# Side-chain substitutions in a minibinder against a DUF5348 protein

The target was a DUF5348 domain-containing protein from the Terrabacteria group.

Target sequence: MILWGEEKQRNERAFHACVETSDMELVTTRKEDGPMKQGALIFDEQTDRYDIRFDLADYYGGLHCGETFDVMVGGRWRPTRIEMAENWYLVGIHADDLSGLRVRI

Its site combined strand residues, among them Q38, G39, A40, I42, R53, G100 and R102, with the loop residues E45, F54, D55, L56 and S99. The surface thus mixed small and hydrophobic residues with charges of both signs. The binder was an 88-residue minibinder that met this site mainly through helix 4, with helix 1 lying beside the target's D55 and L56.

Starting binder sequence: MKEEFRKLAVKFVRKFMGEEAAKELDKFIDKAEKEGFTDKDFEDVQRKLMKMARKRLPLTSLILRKFENFFKLFRILLQMAKEEKKRQ

Every structure and binding outcome described here was predicted in silico, and none was measured. Each round made one substitution in the binder and compared the result with the parent sequence, meaning the best design up to that point.

## Contacts with L56, R102 and Q38

In round 1, introducing A9L into the binder was a large setback for predicted binding. A9, in helix 1, had only grazed the target's L56, and the leucine variant could not be placed on the target with confidence. A larger hydrophobic side chain might have reached further toward L56, but the result suggested that there was little room for it, either at the interface or within the binder's own fold. The parent sequence kept A9.

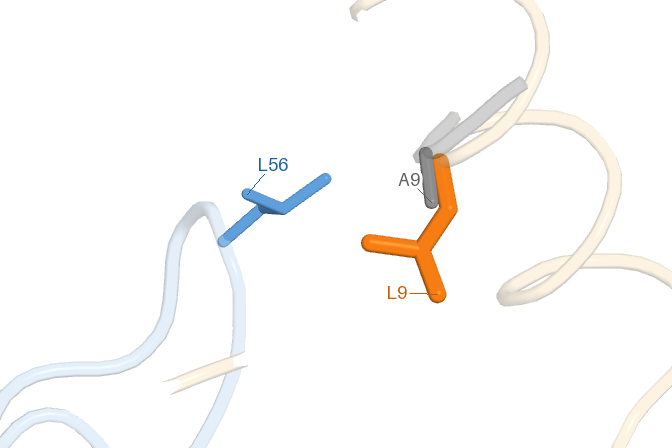
A9L is laid onto the parent's pose near target L56, with the old side chain in gray, the new one in orange and the target in blue. The close-ups each come from a single predicted structure, whose polar contacts are dashed; the text counts only contacts that most of the models share.

In round 2, predicted binding after E83Q was weaker. E83, in helix 4, had formed a salt bridge with the target's R102, whereas the variant had no reliable pose. Glutamine preserves the approximate size of glutamate and can still form hydrogen bonds, so the loss of the negative charge facing the arginine was the likeliest cause. E83 was retained.

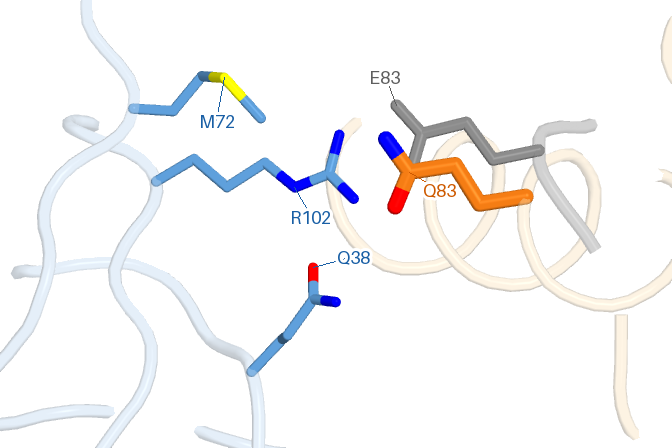
E83Q is superimposed on the parent's pose, with target Q38, M72 and R102.

The effect of M80E on predicted binding, in round 3, was detrimental. The binder's M80, about a turn earlier in helix 4, had rested against the target's Q38; with glutamate there, the arrangement of the complex became uncertain. A flexible, largely nonpolar side chain appeared to suit this contact better than a carboxylate, which is costly to withdraw from water. The substitution was discarded.

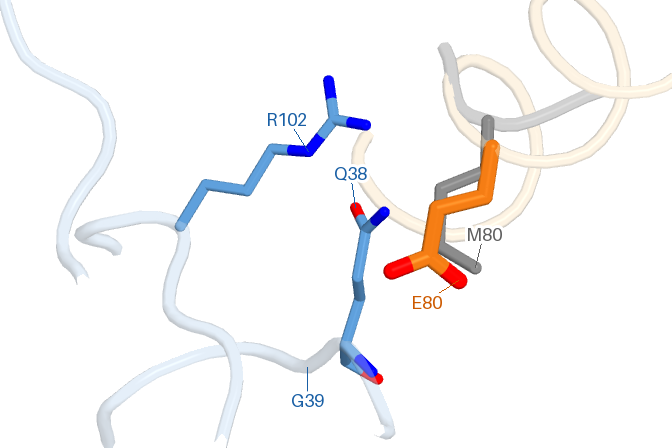
M80E is overlaid on the parent's pose beside target Q38, G39 and R102.

## The face of helix 4

Round 4 introduced L77Y, which set back the modelled binding. The binder's L77 had made only marginal contact with F54 and D55 in the target loop. Tyrosine offered greater reach and a hydroxyl group, but no dependable binding mode emerged in this parent sequence, and the contacts did not reveal why. The substitution was not carried into the next round.

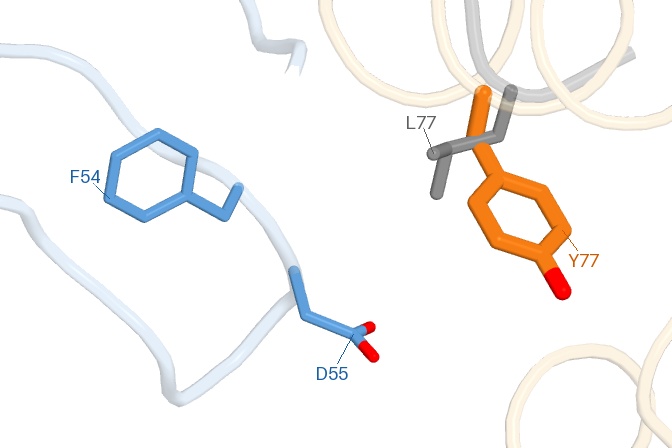
L77Y is placed on the parent's pose next to target F54 and D55.

Binding after I76D, in round 5, was predicted to be weaker. The binder's I76 had lain across the target's G39, A40 and R102, and the aspartate variant was not confidently docked. Glycine and alanine present a shallow surface with no side-chain partner for a charge. Any attraction between aspartate and R102 was presumably outweighed by the loss of nonpolar cover over that surface, and the parent sequence stood.

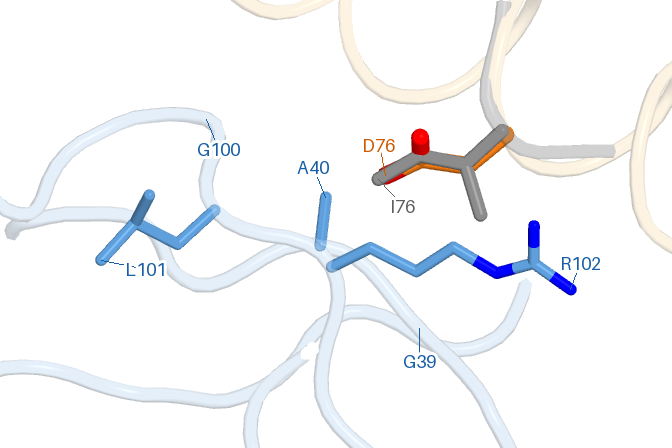
I76D is laid onto the parent's pose over target G39, A40, G100, L101 and R102.

In round 6, the computed effect of L73M on binding was unfavorable. The binder's L73 sat at the center of the interface, against the target's A40, R53, D55 and L56. Methionine kept the position hydrophobic, yet the model no longer settled on a clear pose. This suggested that the compact, branched shape of leucine mattered, and that a longer, more flexible chain fitted less well. Leucine was kept.

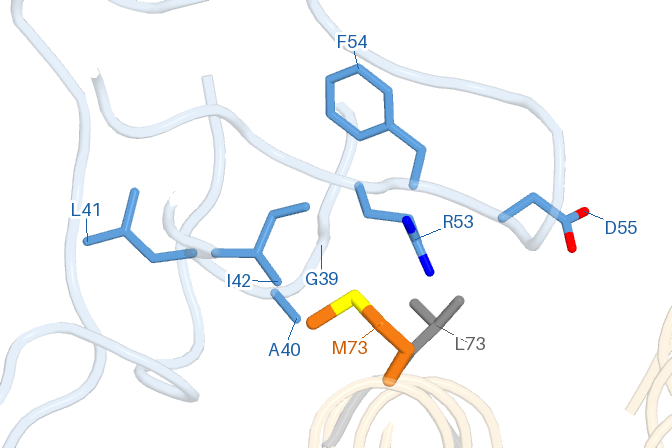
L73M is superimposed on the parent's pose among target G39, A40, L41, I42, R53, F54 and D55.

Introduced in round 7, R65Y was a setback for predicted binding. Toward the start of helix 4, the binder's R65 had both packed against the target's E45 and formed a salt bridge with it. The tyrosine variant lacked a trustworthy pose. An aromatic ring can supply packing surface but no positive charge, so the pairing with E45 was probably the important loss. R65 remained in place.

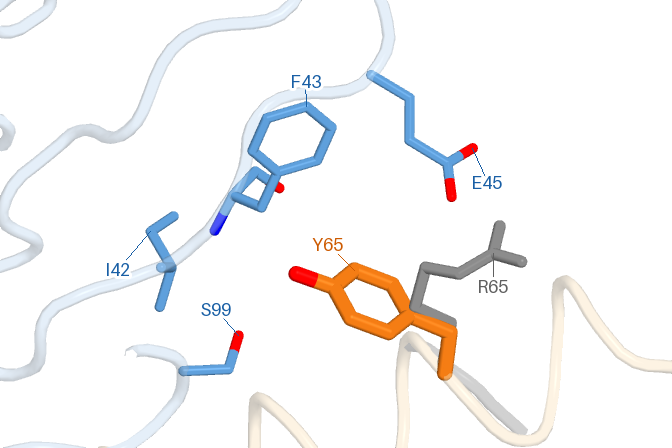
R65Y is overlaid on the parent's pose, with target I42, F43, E45 and S99.

Round 8 tested L73Q, after which the expected binding was weaker. The leucine's contacts with the target's A40, R53, D55 and L56 gave way to an ill-defined complex. Although the target's R53 and D55 are charged, a polar amide brought no evident benefit beside them. Together with the methionine result, this implied a preference for a side chain that was both nonpolar and shaped like leucine, and L73 again stayed.

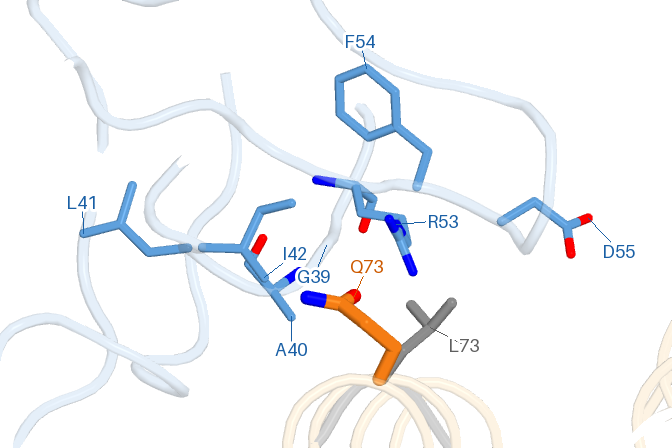
L73Q is placed on the parent's pose among target G39, A40, L41, I42, R53, F54 and D55.

The effect of Q79K in round 9 was detrimental to modelled binding. The binder's Q79 had only brushed the target's R102, and the position of the lysine variant on the target was left unresolved. Even a peripheral residue can act electrostatically, and a new positive charge may have repelled R102 or competed with it for the binder's E83. The substitution was rejected.

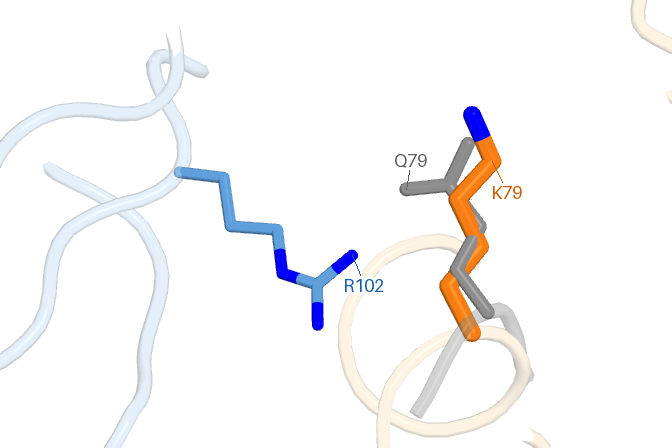
Q79K is laid onto the parent's pose beside target R102.

## The F54–L56 loop and the adjacent strands

In round 10, introducing L8R was a large improvement for predicted binding. L8, in helix 1 of the binder, had packed against the target's L56, whereas the arginine formed a salt bridge with the neighboring D55. A long, positively charged side chain is well suited to an acidic loop residue, and this pairing apparently outweighed the hydrophobic contact it replaced. L56 also remained in contact with the binder's F5. The variant became the parent sequence.

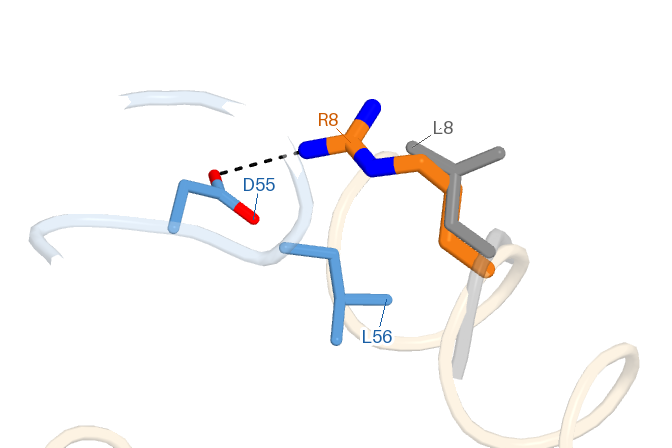
L8R is shown with target D55 and L56.

Predicted binding after I76V, in round 11, was stronger. In the new parent sequence, the binder's I76 had contacted the target's A40 and R102; valine kept these contacts and also lay against G39. Being one carbon smaller but still branched and hydrophobic, it may have let helix 4 sit more closely on the shallow strand surface. The earlier aspartate result indicated that a small side chain was not enough unless it was also nonpolar. V76 was carried forward alongside R8.

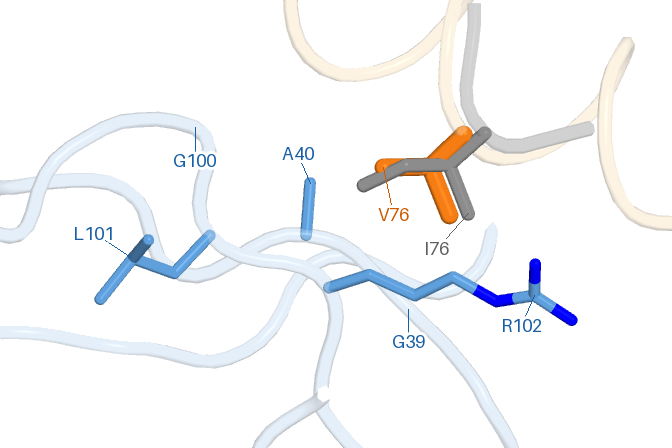
I76V is shown against target G39, A40, G100, L101 and R102.

In round 12, the effect of M80F on computed binding was strongly detrimental. The binder's phenylalanine packed against the target's Q38 just as methionine had, so the identity of the contact did not explain the decline. One possibility was that a rigid ring could not adapt to this surface as a slender, flexible chain could. The parent sequence kept M80.

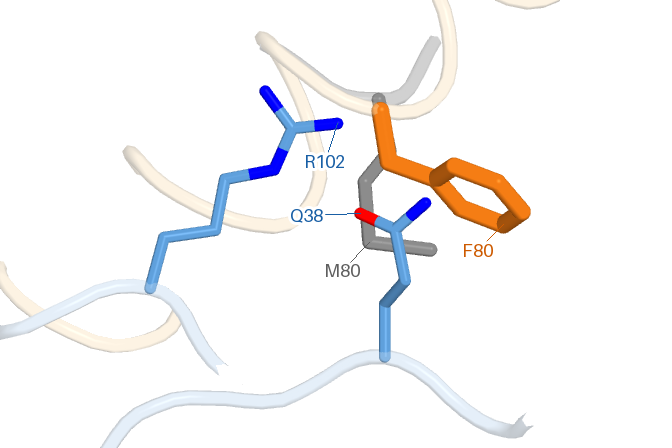
M80F is shown beside target Q38 and R102.

Round 13 introduced L77Y into the parent sequence that now carried R8 and V76, and it was an improvement for predicted binding. Where the binder's leucine had scarcely reached the target's F54 and D55, tyrosine formed a hydrogen bond to the backbone of F54. Its long ring and terminal hydroxyl suited a loop with an accessible backbone. Since the same substitution had been unfavorable in round 4, the benefit evidently depended on context. R8, V76 or both may have settled the binder in a position that allowed the bond, but their roles were not separated. Y77 joined the parent sequence.

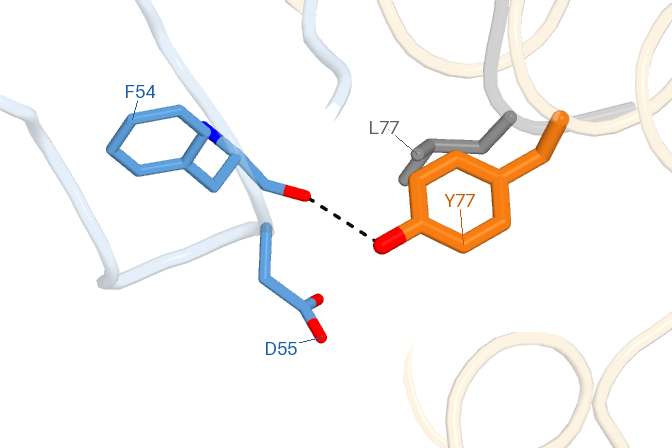
L77Y is shown with target F54 and D55.

## The margins of the site

In round 14, binding after F5I was predicted to be much weaker. F5, in helix 1 of the binder, had rested on the target's L56, and the isoleucine variant yielded no credible pose. Isoleucine is also hydrophobic, but it lacks the reach and broad face of an aromatic ring. It may therefore have covered L56 poorly, particularly with the binder's L8 already replaced. F5 was retained.

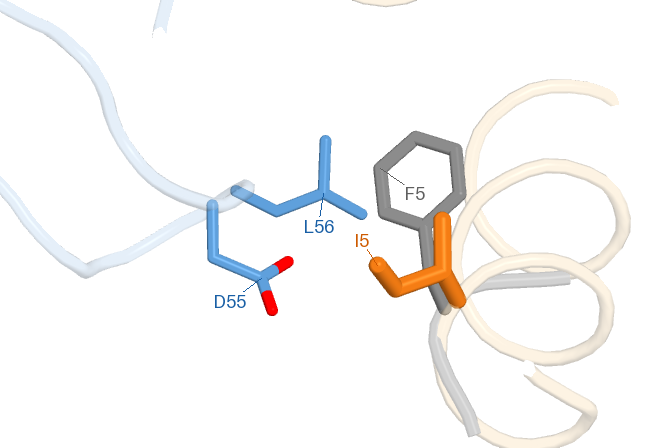
F5I is superimposed on the parent's pose near target D55 and L56.

The effect of M80W on modelled binding, in round 15, was severely detrimental. The packing of the binder's methionine against the target's Q38 gave way to a complex that could not be modelled with confidence. Both aromatic replacements had now fared much worse than their parent sequence, and glutamate had also been unfavorable. The position appeared to need an uncharged, pliable side chain of moderate bulk, and methionine stayed.

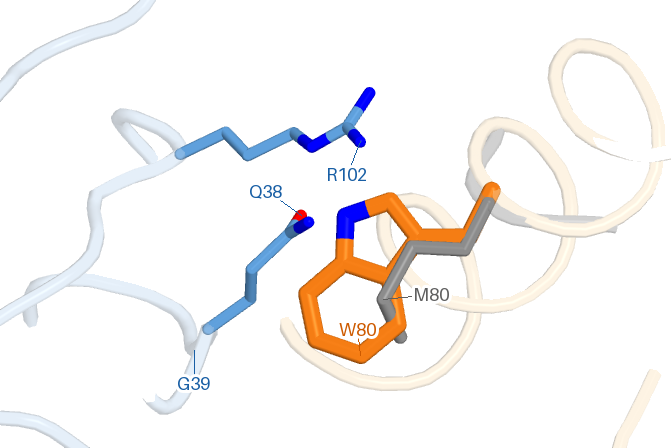
M80W is overlaid on the parent's pose, with target Q38, G39 and R102.

Introduced in round 16, K72P was a setback for predicted binding. The binder's K72 had lain along the target's S99 and G100, while proline touched only G100. New contacts appeared elsewhere, between binder F12 and target L56 and between binder L73 and target F54, but they did not compensate. Proline is short and cannot donate a backbone hydrogen bond, so it probably disturbed helix 4 as well as losing S99. The substitution was not adopted.

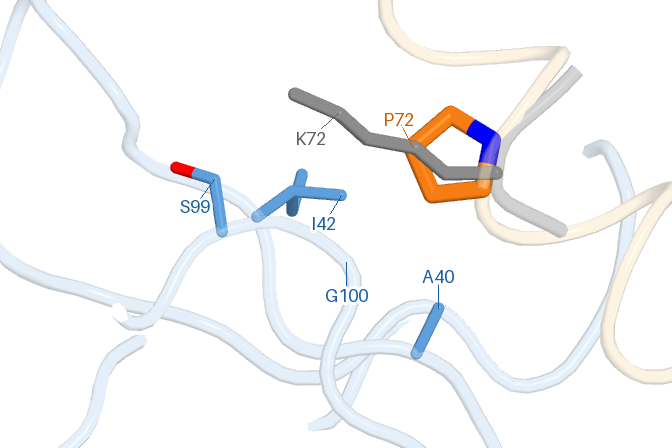
K72P is shown with target A40, I42, S99 and G100.

## The assembled interface

The best design overall carried L8R, I76V and L77Y. It was predicted to bind far better than the starting sequence, and its interface was modelled with confidence.

Final binder sequence: MKEEFRKRAVKFVRKFMGEEAAKELDKFIDKAEKEGFTDKDFEDVQRKLMKMARKRLPLTSLILRKFENFFKLFRVYLQMAKEEKKRQ

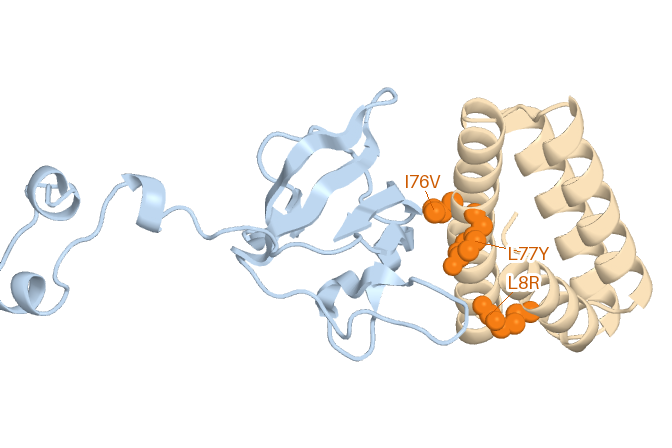
The final complex is shown with the target in pale blue, the binder in pale orange and the side chains that differ from the start as orange spheres.

The predictions favored a nonpolar center on helix 4, fitted closely to the target. Binder position 73 was best served by leucine, against the target's R53, D55 and L56, and position 76 by the small, branched valine, over G39, A40 and R102. Flexible methionine at binder position 80 suited the target's Q38, while phenylalanine at position 5 and the long side chain of lysine at position 72 covered the target's L56 and S99–G100, respectively. The binder's N69 and F70 also contacted the target, at I42 and L56, but were never varied.

Around this center, the predictions favored complementary charges: arginine at binder position 8 for the target's D55, arginine at 65 for E45, and glutamate at 83 for R102. Tyrosine at binder position 77 added a hydrogen bond to the target's F54 backbone, although it was beneficial only with R8 and V76 in place. In the binder, the predictions disfavored added bulk at position 9, aromatic rings at 80, acidic residues at 76 or 80, a positive charge at 79 and proline at 72. They also argued against removing the charges at 65 and 83, or exchanging F5 or L73 for another residue merely because it was hydrophobic.